The target is a flavodoxin-like domain-containing protein from Halanaerobiales.

Target sequence: MQKILIIHSEEGNIEEIARGIAEGARKNGHQVDILSTRDRGRVVSFFPYDLILVGSPTRGIFKGKIGKDLPPYLRECKRTAGKTAMAFVTPRFFATTTALKKVMAELEKLGCFVKNFASLKNRGEAVRFGEKL

Starting minibinder sequence: NNHLPTEKEIWNLYDILSKSILGPGFEKNLPEGEHDISDEAILEGARVYFLQQVEEKYPAAKGSKEVDKIVEKMAKDILKKVKKKIKEWKKKQ

Every structure and outcome described here is a computational prediction, not a laboratory measurement.

## Mutant 1

With Glu34→Ile + Ala46→Ile in the binder, computed binding goes down. Glu34, in a loop, hydrogen-bonds to the backbone of target Ile61, Phe62 and Lys63, while Ala46, in helix 3, touches target Phe94. Isoleucine has no side-chain hydrogen-bonding group and may crowd the alanine's space. The mutant has no reliable docked position, so these explanations are inferences.

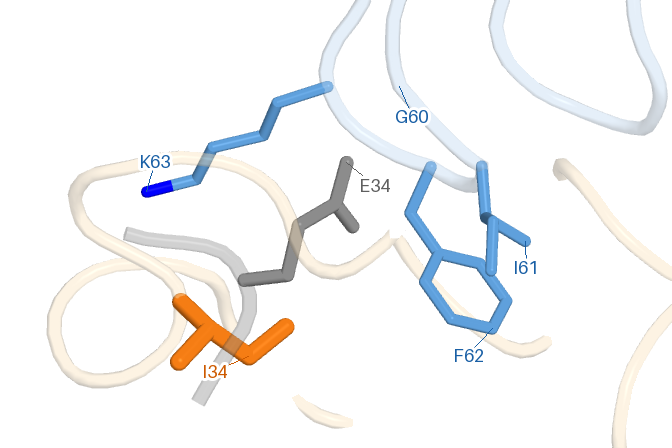
Glu34→Ile overlaid on the earlier pose near target Gly60 to Lys63, with the old side chain gray, the new one orange and target residues blue. Each close-up shows one of several predicted models, with close polar atoms joined by dashes; the text goes by what most predictions agree on, which may be fewer bonds.

## Mutant 2

Ile37→Val + Tyr49→Leu is predicted to destabilize the complex. In the starting design, still the working design, loop residue Ile37 rests against target Phe62 and Lys63, and Tyr49 of helix 3 meets target Phe93 and Phe94. Both replacements are smaller, and leucine gives up an aromatic ring that may suit the phenylalanines. No dependable binding mode emerges.

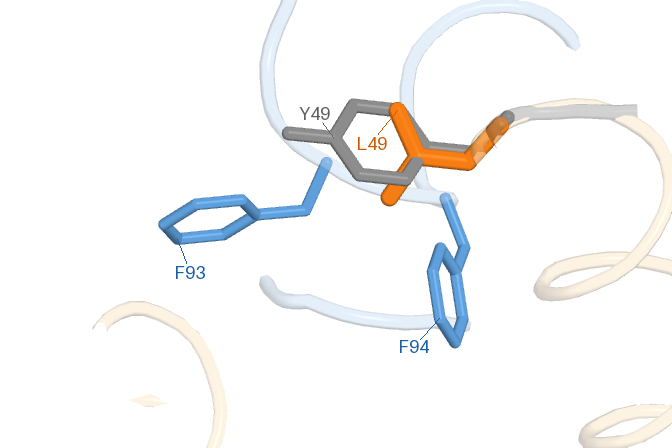
Tyr49→Leu superimposed on the earlier pose, with target Phe93 and Phe94.

## Mutant 3

Predicted binding is reduced by Glu32→Arg + Ala46→Met. Glu32, in the binder loop, forms a salt bridge with target Lys65, which arginine would be expected to repel. Methionine also needs more room beside target Phe94 than alanine does. Either could explain why the binder's placement becomes uncertain.

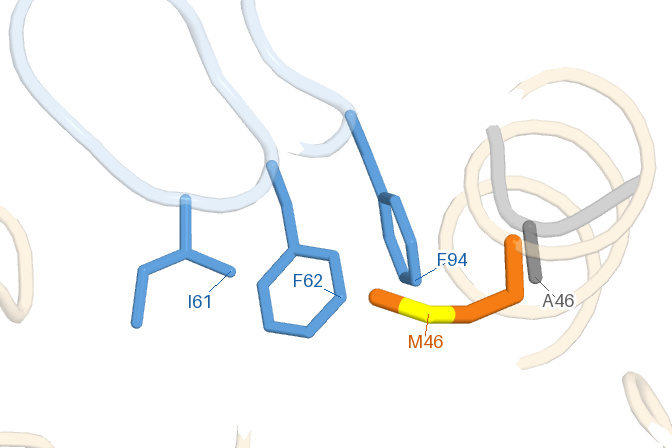
Ala46→Met overlaid on the earlier pose, near target Ile61, Phe62 and Phe94.

## Mutant 4

Ser20→Ile + Glu34→Tyr + Phe50→Val lowers computed binding. Ser20 in helix 1 only grazes target Phe93, whereas Phe50 in helix 3 lies against target Phe94. Valine may fall short of that ring, and tyrosine is probably the wrong shape to reproduce the hydrogen bonds of Glu34. The new contacts cannot be established.

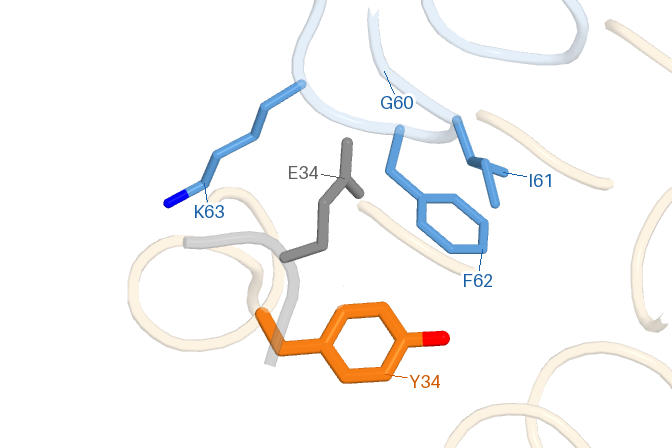
Glu34→Tyr placed on the earlier pose, beside target Gly60 to Lys63.

## Mutant 5

For Glu34→Gly + Ile37→Trp, predicted binding is reduced. Both positions face the target loop around Phe62 and Lys63. Glycine removes the side chain that bonds to this loop's backbone, and tryptophan may be too broad for the space Ile37 fills. The prediction settles on no clear arrangement.

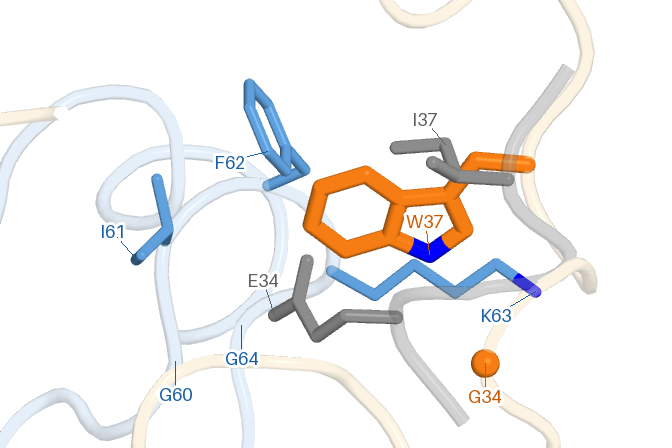
Glu34→Gly + Ile37→Trp overlaid on the earlier pose, with target Gly60 to Gly64.

## Mutant 6

Glu34→Arg + Ile37→Arg + Val82→Ile is predicted to destabilize the complex, leaving its geometry unresolved. The arginines would bring positive charge toward target Lys63 and Lys65, replacing a hydrogen-bond acceptor and a hydrophobic contact. Val82, in helix 4, touches target Phe62, and its modest enlargement cannot be judged separately.

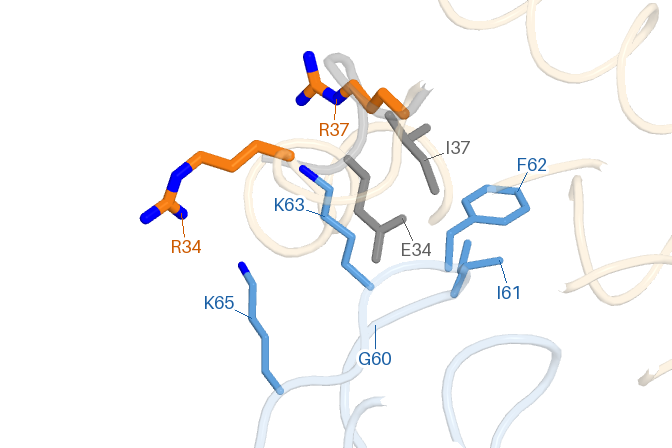
Glu34→Arg + Ile37→Arg superimposed on the earlier pose, near target Gly60 to Lys63 and Lys65.

## Mutant 7

Computed binding goes down with Ser20→Arg + Ala46→Ser. Arginine puts a long, charged chain at the edge of target Phe93, and serine adds a hydroxyl where alanine meets target Phe94. Added polarity may suit this aromatic patch poorly, although the docking is too uncertain to show it.

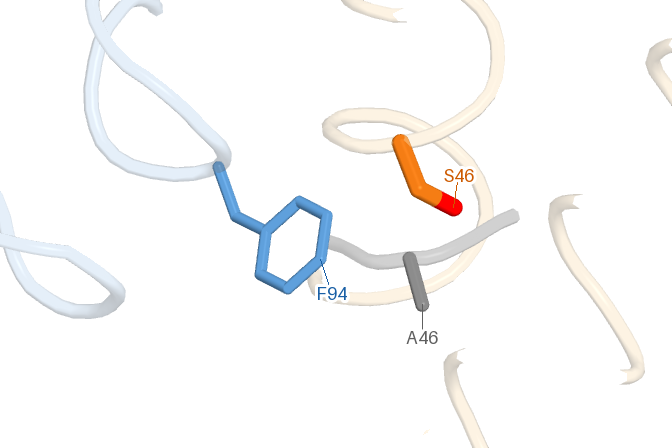
Ala46→Ser beside target Phe94.

## Mutant 8

Ile21→Lys + Glu32→Gln + Val82→Ser reduces predicted binding. Ile21, in helix 1, covers target Phe93 and Phe94, and Val82 touches target Phe62. These hydrophobic residues become charged and polar, respectively, while glutamine lacks the charge needed for the salt bridge to target Lys65. Any of these could account for the absence of a trustworthy pose.

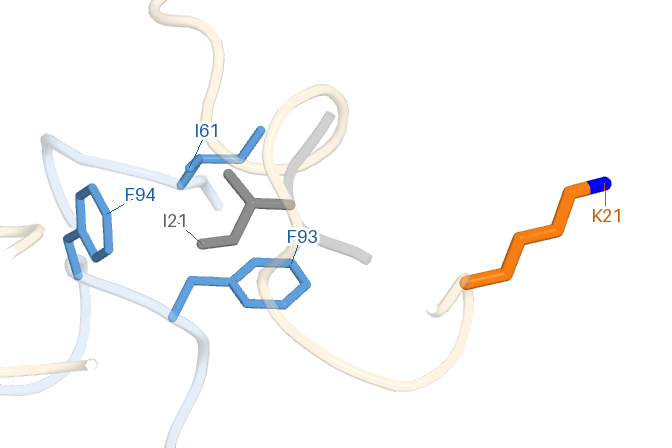
Ile21→Lys overlaid on the earlier pose, with target Ile61, Phe93 and Phe94.

## Mutant 9

With Phe26→Thr + Ala46→Leu, computed binding falls. Phe26, in helix 2, lies across target Ile61 and Phe62, a surface that the much smaller threonine probably cannot cover. Leucine meanwhile adds bulk beside target Phe94. The binder is no longer placed reliably.

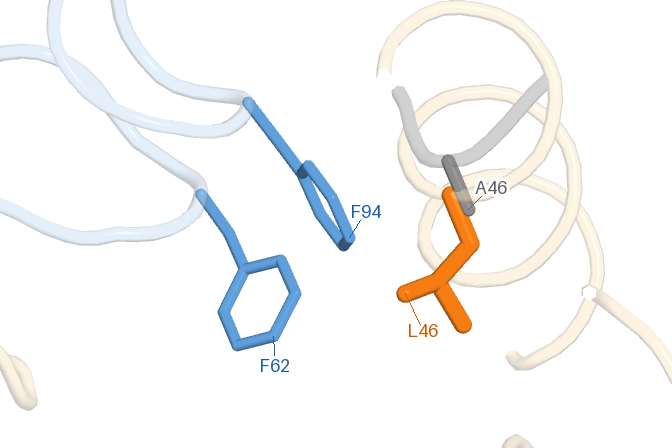
Ala46→Leu placed on the earlier pose, near target Phe62 and Phe94.

## Mutant 10

Ser20→Tyr + Tyr49→Phe + Phe50→Leu is predicted to destabilize the complex. All three positions border target Phe93 or Phe94. Position 20 gains a ring, 49 loses a hydroxyl and 50 loses its ring. The region stays hydrophobic, so altered shape may be responsible, but no firm pose is available to confirm this.

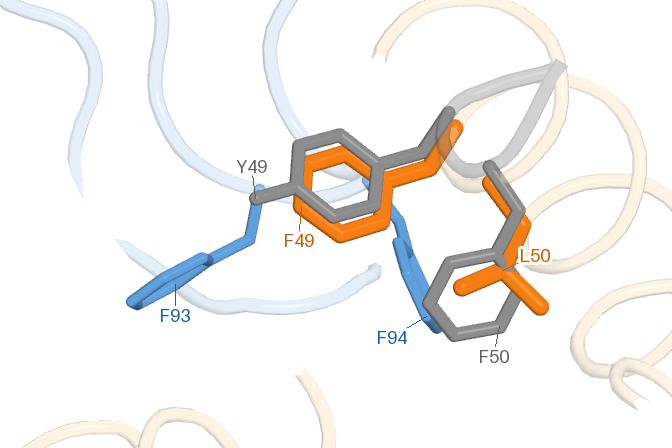
Tyr49→Phe + Phe50→Leu overlaid on the earlier pose, facing target Phe93 and Phe94.

## Mutant 11

Predicted binding is reduced for Glu34→Val + Ile37→Leu + Gly45→Phe. Valine cannot make the side-chain hydrogen bonds available to Glu34, and leucine shifts the branch point beside target Phe62 and Lys63. Gly45, in helix 3, just brushes target Phe94 and may leave no room for a ring. The resulting interface is undefined.

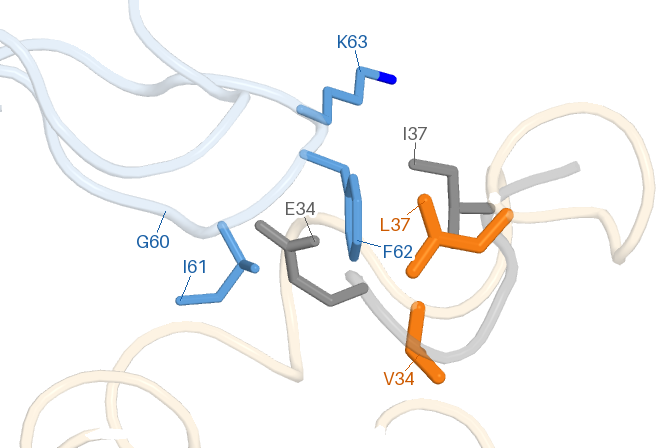
Glu34→Val + Ile37→Leu with target Gly60 to Lys63.

## Mutant 12

Ser20→Asp + Glu32→Val + Ala46→Leu brings computed binding down, again without a credible docked structure. Aspartate places a charge near target Phe93, and valine cannot pair with target Lys65. Every replacement of Ala46, larger or more polar, has now accompanied a decline. This suggests a snug, nonpolar site, though none was tested alone.

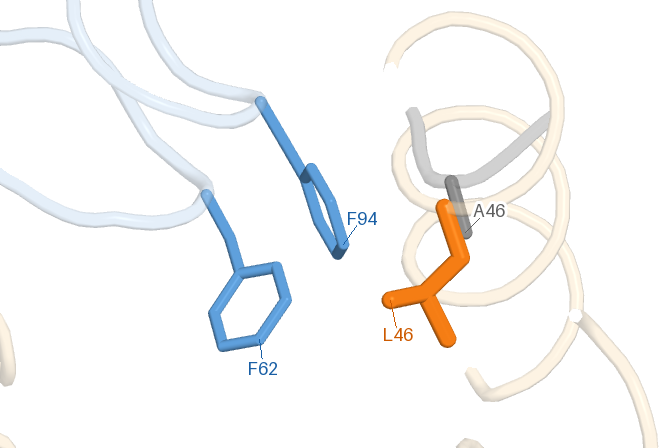
Ala46→Leu superimposed on the earlier pose, with target Phe62 and Phe94.

## Mutant 13

With Glu32→Asp + Glu34→Gln + Ile37→Val, predicted binding is greatly improved, and this mutant becomes the working design. Asp32 keeps the salt bridge to target Lys65, sits against that residue and adds a backbone hydrogen bond to it. Gln34 retains the hydrogen bonds to the backbone of target Ile61, Phe62 and Lys63, and now nestles against Gly60, Phe62 and Lys63. Val37 preserves its predecessor's contacts, while binder Ile42 in helix 3 newly reaches target Phe94.

The shorter side chains at 32 and 37 may let the loops fit together more closely, but no single mutation can be credited. Val37 also appeared in mutant 2, so its effect there may have been outweighed by Leu49.

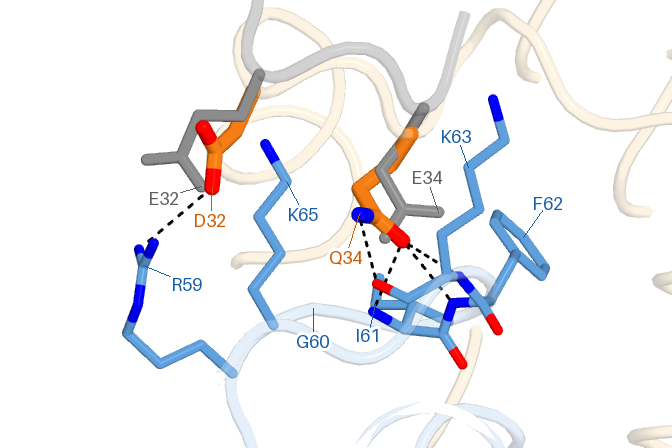
Glu34→Gln + Glu32→Asp beside target Arg59 to Lys63 and Lys65.

## Mutant 14

Computed binding drops sharply with Ile21→Phe + Gln34→Tyr + Tyr49→Thr. Tyrosine would probably disrupt the bonds from Gln34 to the target backbone. Against target Phe93 and Phe94, position 21 grows while position 49 loses its ring. No reliable pose remains to distinguish these effects.

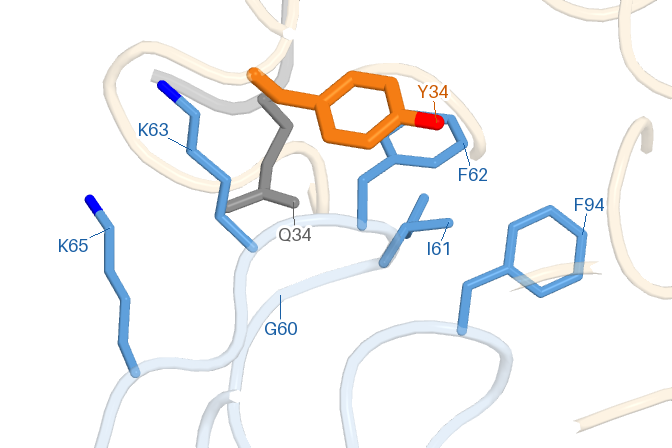
Gln34→Tyr overlaid on the earlier pose, near target Gly60 to Lys63, Lys65 and Phe94.

## Mutant 15

Val37→Ile + Gly45→Asn is predicted to destabilize the complex severely, leaving the binder's position in doubt. Isoleucine touched target Phe62 and Lys63 in the starting design, so suspicion falls more on asparagine, which may crowd target Phe94, as phenylalanine may have in mutant 11. The rearranged binder loop could, however, also prefer valine.

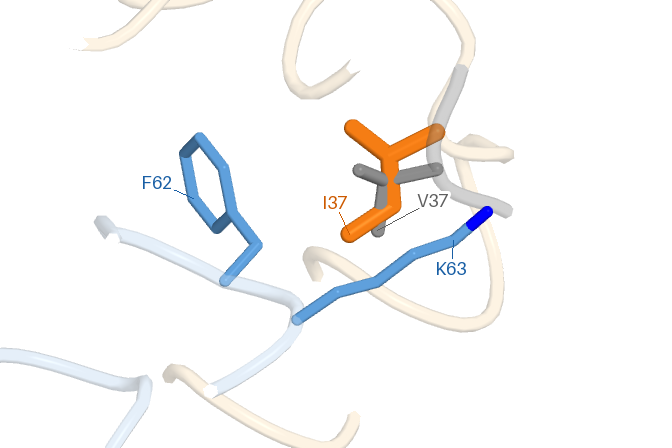
Val37→Ile next to target Phe62 and Lys63.

## Mutant 16

Predicted binding is reduced by Leu4→Lys + Asn29→Ala + Gln34→Glu. Position 4, in the N-terminal loop, has no lasting target contact before or after. Ala29, in helix 2, still touches target Ile61, and Glu34 keeps the backbone hydrogen bonds while adding a side-on contact with Ile61. Elsewhere, binder Ile42 and Phe50 both lose contact with target Phe94. Poorer coverage of that ring may explain the decline, though the responsible mutation is unclear.

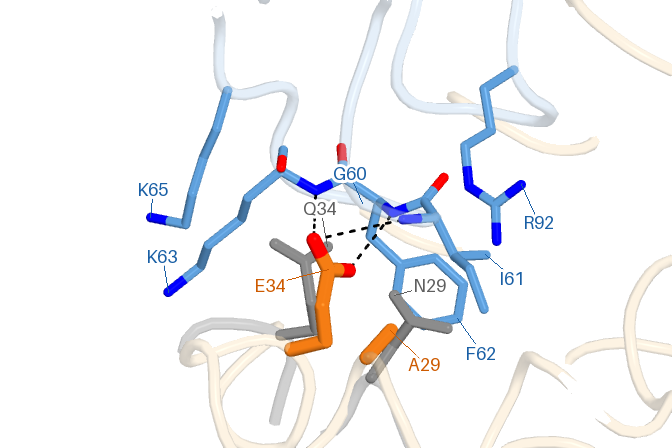
Gln34→Glu + Asn29→Ala with target Gly60 to Lys63, Lys65 and Arg92.

## Mutant 17

Gln34→Glu + Ile42→Phe + Asp77→Lys sends computed binding far down, with no dependable pose. Glutamate at 34 permitted docking earlier, and Asp77, in helix 4, has no persistent target contact. Ile42 touches both target Phe62 and Phe94, so a rigid ring overfilling that space is a plausible but unproven cause.

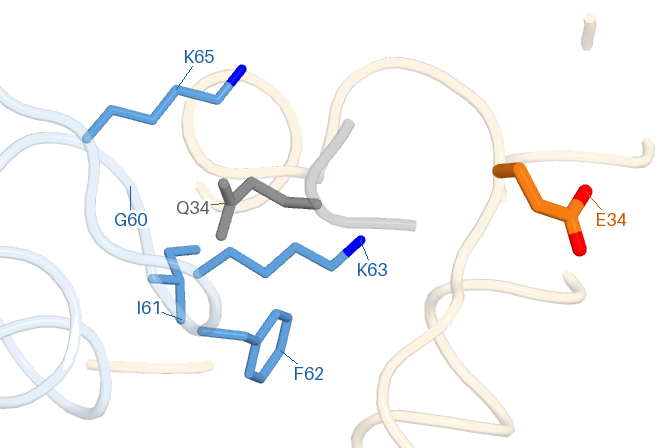
Gln34→Glu placed on the earlier pose, near target Gly60 to Lys63 and Lys65.

## Mutant 18

Ile21→Thr + Ala41→Thr is predicted to stabilize the complex, and both mutations enter the working design. Thr21 gives up target Phe93 but stays against Phe94, perhaps because threonine retains a compact, branched shape. Thr41, in helix 3, reaches target Lys63, with which alanine made no lasting contact. Binder Gln34 also gains target Ile61, and an unfavorable approach between binder Glu56 and target Glu125 disappears. Fuller contact with the target loop may underlie the gain.

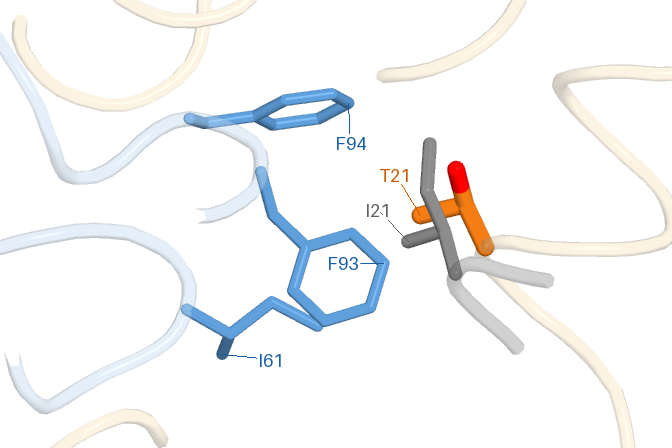
Ile21→Thr near target Ile61, Phe93 and Phe94.

## Mutant 19

Computed binding goes up with Leu4→Pro + Pro31→Glu + Glu55→Leu, and all three are carried forward. Positions 4 and 31 lie in loops and 55 in helix 3. None engages the target steadily before or after, so contacts do not explain the gain. An effect on the binder's own conformation is possible.

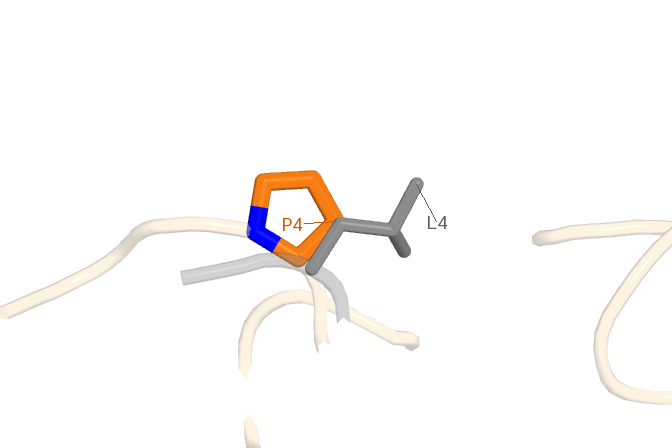
Leu4→Pro, with no target residue close enough to be drawn.

## The final design

Mutant 19 is the best design overall, with a confidently modelled interface and predicted binding greatly improved over the start. It combines the mutations of mutants 13, 18 and 19.

Final sequence: NNHPPTEKEIWNLYDILSKSTLGPGFEKNLEDGQHDVSDETILEGARVYFLQQVLEKYPAAKGSKEVDKIVEKMAKDILKKVKKKIKEWKKKQ

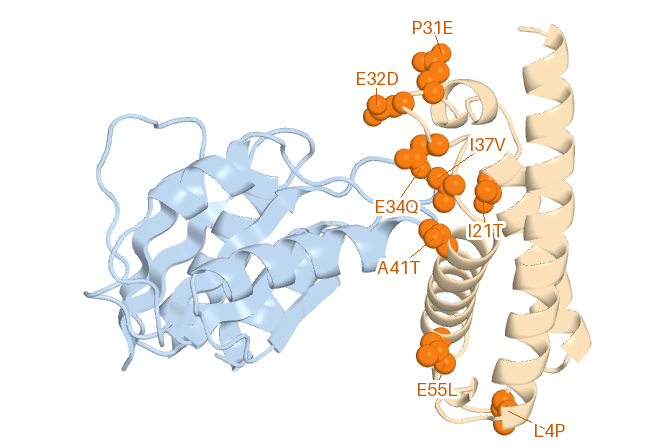
The final complex, with the target pale blue, the binder pale orange and side chains differing from the start as orange spheres.

## What the predictions favor

Along the target loop from Gly60 to Lys65, the predictions favor a backbone hydrogen-bonding residue at binder position 34, glutamine in the best design, and a short acid at 32 to pair with Lys65. Binder Phe26, Val37, Ile42 and Val82 enclose target Phe62, while Asn29 touches target Ile61 and hydrogen-bonds to Arg92.

Target Phe94 is the other anchor, surrounded by binder Thr21, Ile42, Ala46, Tyr49, Phe50 and Ile78. The favored pattern is compact side chains at 21, 42 and 46, aromatic rings at 49 and 50, and glycine at 45. Binder Glu56 adds a salt bridge to target Lys121, although in the final model it again lies near Glu125.

The predictions argue against positive charge facing target Lys63 and Lys65, hydrophobic or aromatic residues at binder 34, bulk at 37, 42, 45 and 46, and charge beside the target's phenylalanines. Because every mutant combines mutations, these preferences describe patterns rather than isolated effects.